Biochemist: The site on this bacterial NadR/Ttd14 AAA domain-containing protein mixes acidic side chains with hydrophobic patches and a strand edge. How does a minibinder satisfy all three?

The target is: MSKVIINGPECSGKTTLCEYLVKKLDAGYIQEYPRIYLEMTDGRYDEEDLLIMAHDIYDLIDELDEDRLWIIDTNNIHIKIWYKYKYGSLPNDLSEMDTNSDAIHLLCSPDIPWEEDELRENPEDRDEIFDLYRKYMYEEEIKYHIVEGDNRLENTLAFLKGEYFKLEINKVTRNTMTFK

The starting binder is: MRRSRRDRRVRLIIISMPDPSSSPSKPAIIRLSFGGEPIYEKTVDLEDLDFREIEKLARKYVREFRRR

Structural biologist: It pairs its first strand with target Y29 and Q31, lays a helix over target E39 and M40, and offers arginines to the acids. Every structure and binding outcome here is a computer prediction, with nothing measured.

Biochemist: Does the binder mutation V10->P strengthen, weaken or preserve binding?

Structural biologist: Preserves it, by this estimate. In the first strand, proline keeps valine's contact with target I36, adds Y37 and M40, and makes a backbone hydrogen bond to Y33. But binder L12 loses its backbone bond to target Q31, perhaps cancelling the gain. The parent sequence, our best so far, stays.

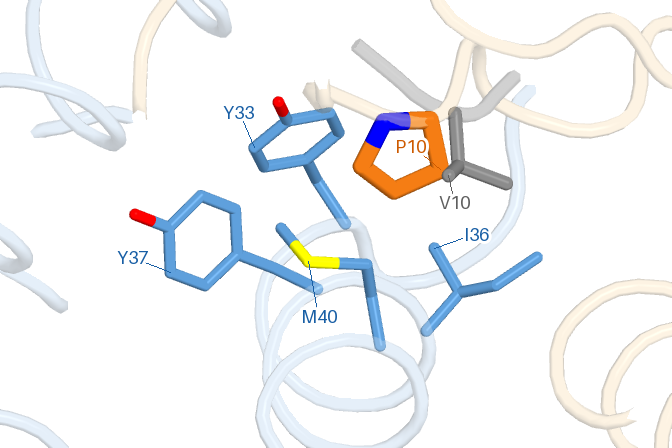
V10->P beside target Y33, I36, Y37 and M40, with the old side chain gray, the new orange and target residues blue. Dashes in these pictures mark polar contacts in a single prediction; the discussion ignores those that don't recur across predictions.

Biochemist: What would you expect from L12->N?

Structural biologist: Probably weaker binding, so it is dropped. Leucine rests against target Q31 and pairs with its backbone. Asparagine does neither, meeting target L60 as the binder shifts. Its poorer fit to strand geometry may be responsible.

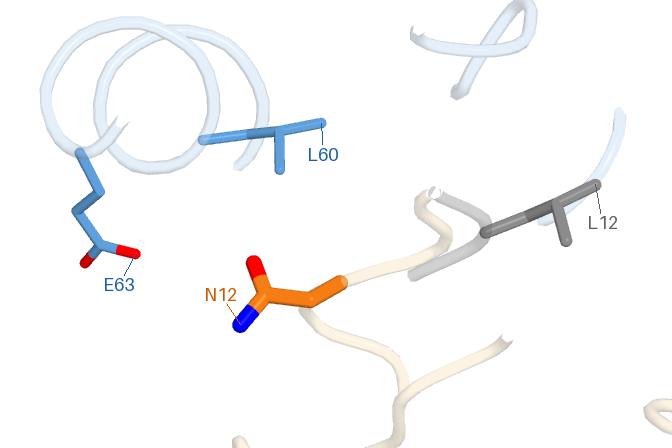
L12->N near target L60 and E63, with the old binder overlaid on the new pose.

Biochemist: Does R11->A tend to improve or spoil binding?

Structural biologist: It tends to improve it in the model, and this candidate becomes the parent sequence. Alanine still touches target L60 but gives up arginine's salt bridge to E63. Binder R6 takes over that bridge and binder R9 reaches L60, suggesting that a small strand residue makes room for its neighbors.

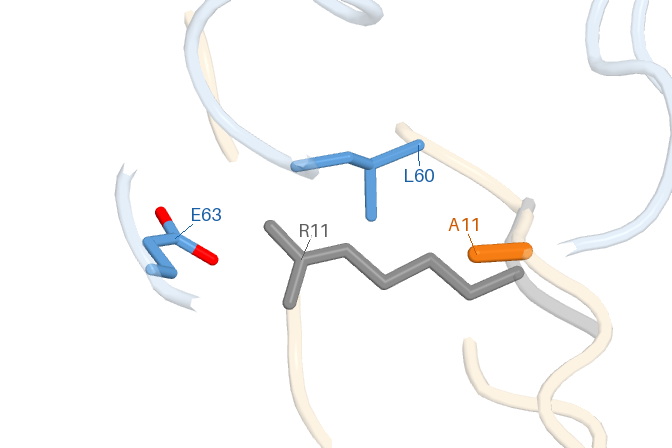
R11->A beside target L60 and E63.

Biochemist: Does R59->N affect binding?

Structural biologist: It doesn't appear to in the prediction, so arginine stays. This helix position loses salt bridges to target E39 and E118 while still touching E39. It also stops placing a positive charge near target R35, which may compensate.

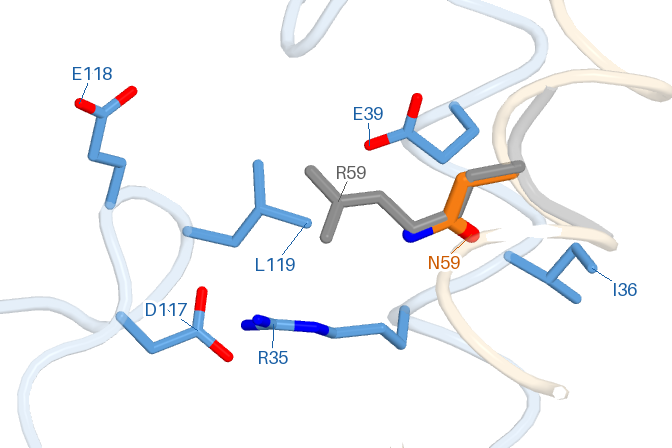
R59->N near target R35, E39 and E118.

Biochemist: Do A58->Q and R66->Q together help or harm?

Structural biologist: They harm predicted binding and are dropped. Alanine only grazes target I36, whereas glutamine packs against it and hydrogen-bonds to target Q31. Farther along the helix, binder Q66 keeps contact with target M40 but loses the salt bridge to D42. That lost charge is a plausible cause, though either mutation could be responsible.

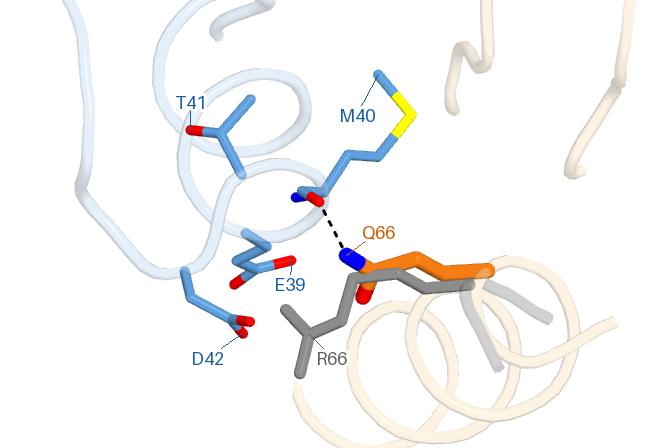
R66->Q beside target E39, M40 and D42.

Biochemist: How does I14->V with R66->K alter recognition?

Structural biologist: Predicted recognition worsens, so the parent sequence stands. Valine keeps the strand pairing with target Y29, and lysine keeps the bridge to target D42. Elsewhere, binder R6 and R59 lose bridges to target E63 and E39, but these conservative swaps offer little direct explanation.

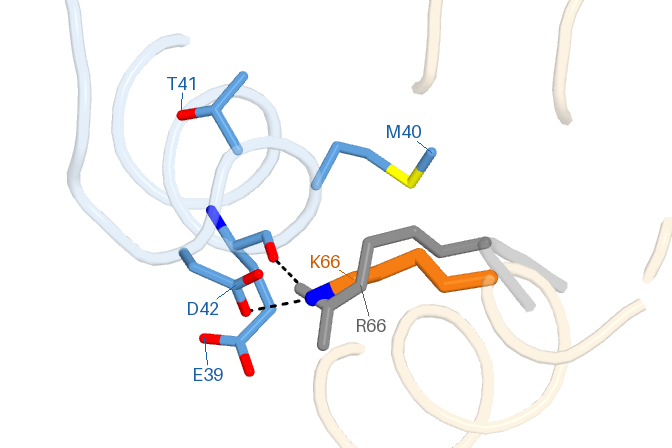
R66->K beside target E39, M40 and D42.

Biochemist: What is your estimate for R5->A with E47->D?

Structural biologist: Binding is preserved, by this estimate, and neither is kept. Both loop positions merely brush the target before and after, 5 at target D56 and 47 at target K23, so there is probably little to lose.

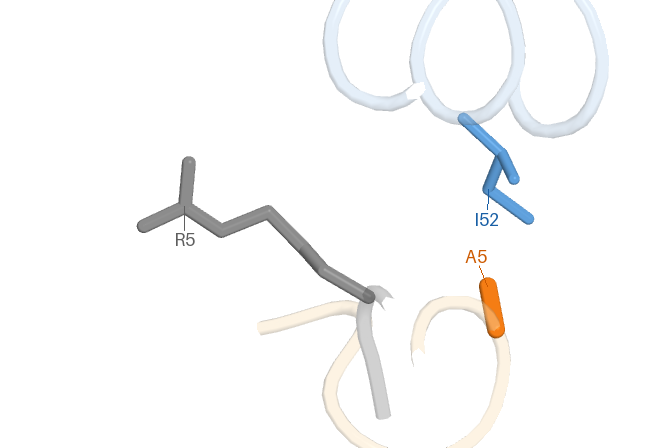
R5->A near target I52, with the old binder overlaid on the new pose.

Biochemist: What should I14->E, E47->M and D50->W do?

Structural biologist: Probably weaken binding greatly, so they are dropped. The model cannot place this candidate reliably, leaving no new contacts to interpret. Tryptophan removes a negative charge near target E19, and position 47 was peripheral. Glutamate puts charge where isoleucine lay against target Y29, making it a suspect, though an unproven one.

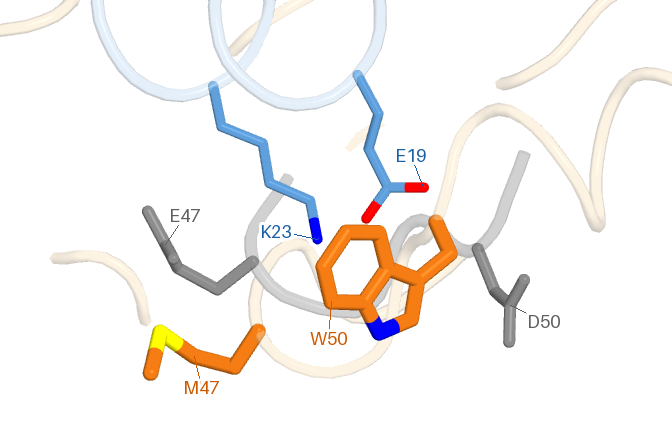
E47->M and D50->W near target E19 and K23, with the candidate overlaid on the earlier pose.

Biochemist: Do L12->T, L49->E and R66->M tend to improve or spoil binding?

Structural biologist: They tend to spoil predicted binding severely, leaving no trustworthy pose, and are dropped. The original residues pair with target Q31, bond through the backbone to target K23, and bridge to target D42, respectively. Methionine cannot form that bridge, but the blame cannot be divided.

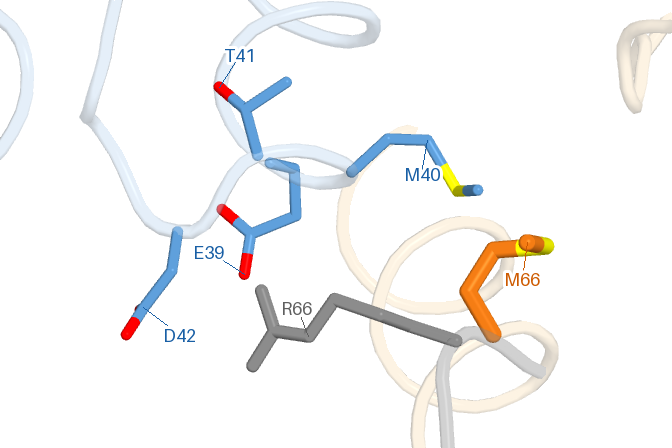
R66->M near target E39, M40 and D42, with the candidate overlaid on the earlier pose.

Biochemist: Does R6->K with S16->P affect binding?

Structural biologist: It seems to: predicted binding improves, and both enter the parent sequence. In the loop, lysine loses the bridge to target E63. In the strand, proline trades serine's hydrogen bonds to the backbone of target D26 and A27 for packing against D26, A27 and G28, keeping the backbone bond to target R68. The ring may fit more snugly, though its effect is not isolated.

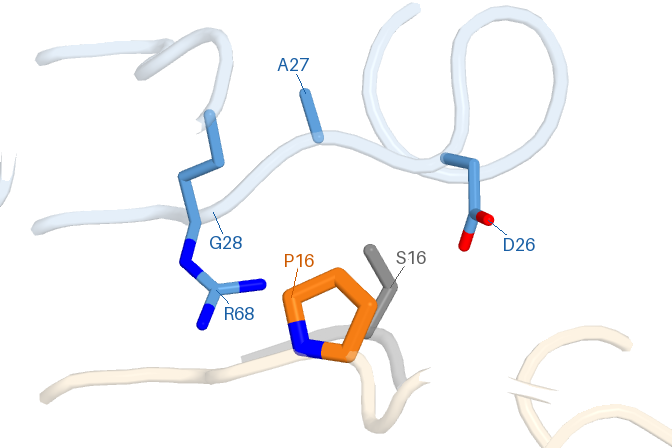
S16->P beside target D26, A27, G28 and R68.

Biochemist: Do K6->R, E47->H and V62->H help or harm?

Structural biologist: They harm, by prediction, and are dropped. The restored arginine finds no lasting partner. Binder H47 gains hydrogen bonds to target K23 and D26. In the helix, binder H62 keeps valine's contacts with target I36 and M40 but loses E39, while binder F65 leaves M40. A polar ring may suit this greasy patch poorly.

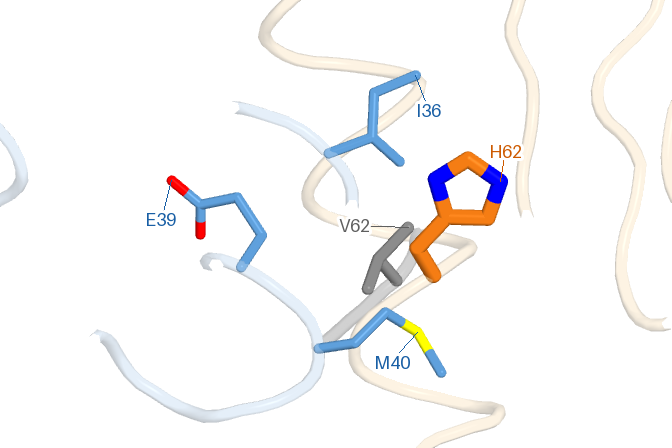
V62->H beside target I36, E39 and M40.

Biochemist: How does R3->E alter recognition?

Structural biologist: Predicted recognition is essentially unchanged, so arginine stays. Neither residue holds a steady target contact from this loop, which probably explains why charge reversal matters so little.

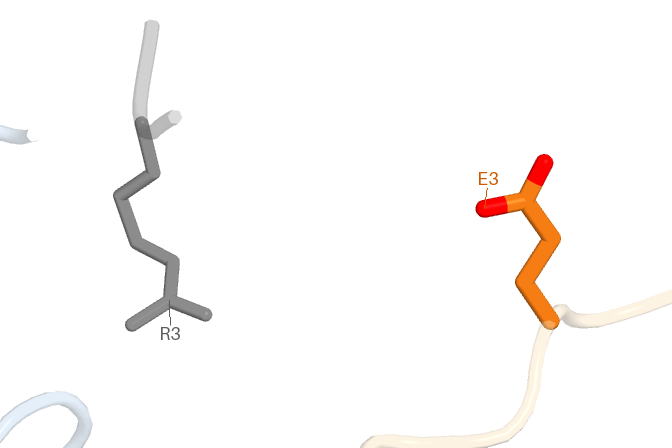
R3->E with the old binder overlaid on the new pose and no target residue close enough to draw.

Biochemist: Does R3->L with V10->A strengthen, weaken or preserve binding?

Structural biologist: Weakens it, by this estimate, so neither is kept. Position 3 remains detached. Valine packs against target I36 and M40, whereas alanine only skims Y33 and I36. Lost hydrophobic bulk is the likelier cause, consistent with proline having been tolerated there.

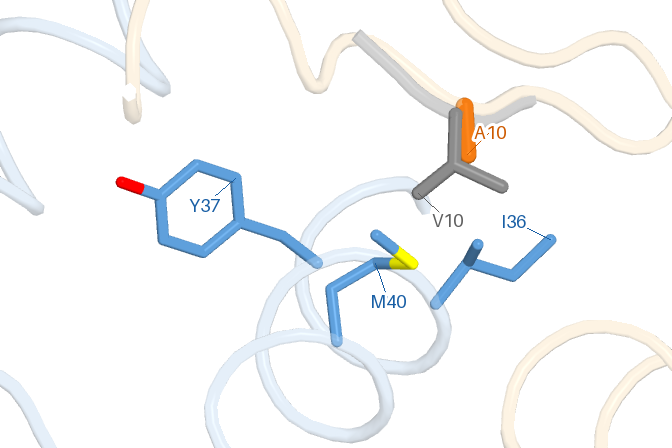
V10->A near target I36, Y37 and M40.

Biochemist: What would you expect from I14->V, A58->T and R66->K?

Structural biologist: Probably stronger binding, and all three join the parent sequence. Valine and lysine again keep their main contacts. Threonine goes beyond alanine's glancing touch, packing against target I36 and Q31 and hydrogen-bonding to Q31. Since the other two fared worse as a pair, threonine is the likely contributor, although the parent sequence has since changed. Glutamine also bonded to Q31 in a losing candidate, so that bond guarantees nothing.

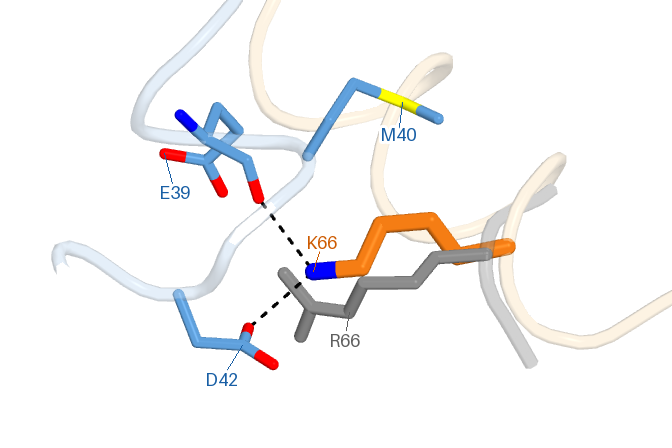
R66->K beside target E39, M40 and D42.

Biochemist: Does L12->M with F51->L tend to improve or spoil binding?

Structural biologist: It seems to do neither in the model, so the parent sequence stays. Methionine preserves the pairing with target Q31. In the helix, leucine keeps phenylalanine's contacts with target C18, E19 and Y29 but loses V22, which binder L49 picks up. Keeping both positions hydrophobic apparently suffices.

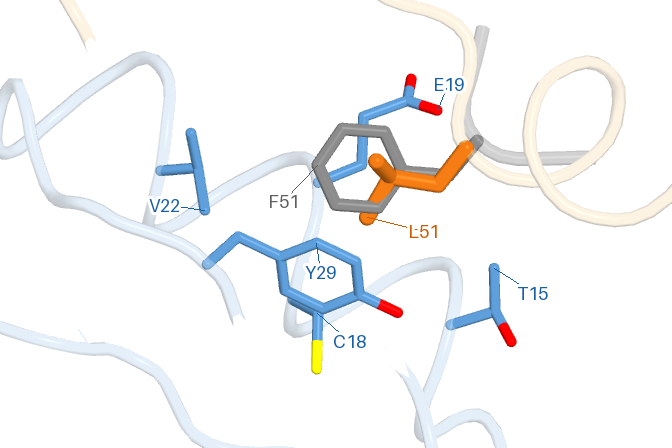
F51->L beside target C18, E19, V22 and Y29.

Biochemist: Which candidate is best overall?

Structural biologist: The one carrying R6->K, R11->A, I14->V, S16->P, A58->T and R66->K. Its predicted binding is far better than the start's, with a confidently modelled interface.

Its sequence is: MRRSRKDRRVALIVIPMPDPSSSPSKPAIIRLSFGGEPIYEKTVDLEDLDFREIEKLTRKYVREFKRR

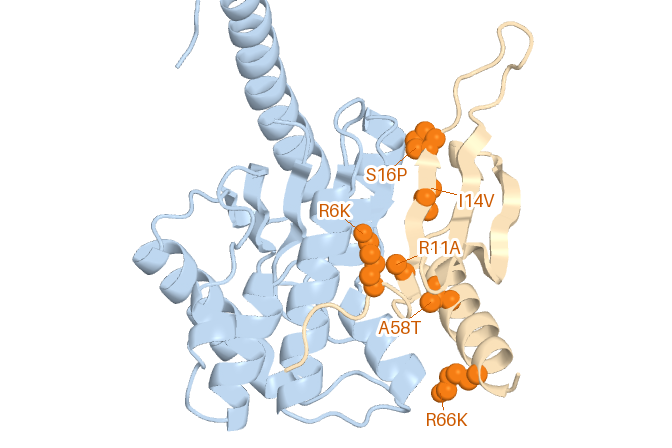
The final complex, with the target pale blue, the binder pale orange and side chains that differ from the start as orange spheres.

Biochemist: What does this target want from a binder?

Structural biologist: The predictions favor a strand paired with target Y29 and Q31, with hydrophobic residues at binder positions 10, 12 and 14 and alanine at 11. Along the helix, they favor leucine or phenylalanine at 51, valine at 62 against target M40, and a positive charge at 66 for target D42. Proline at 16 and threonine at 58 look useful, though each arrived with other mutations. Binder positions 3, 5 and 59 seem tolerant. Avoid asparagine at 12 and, on evidence from combined mutations, alanine at 10, glutamate at 14, histidine at 62 or a neutral residue at 66.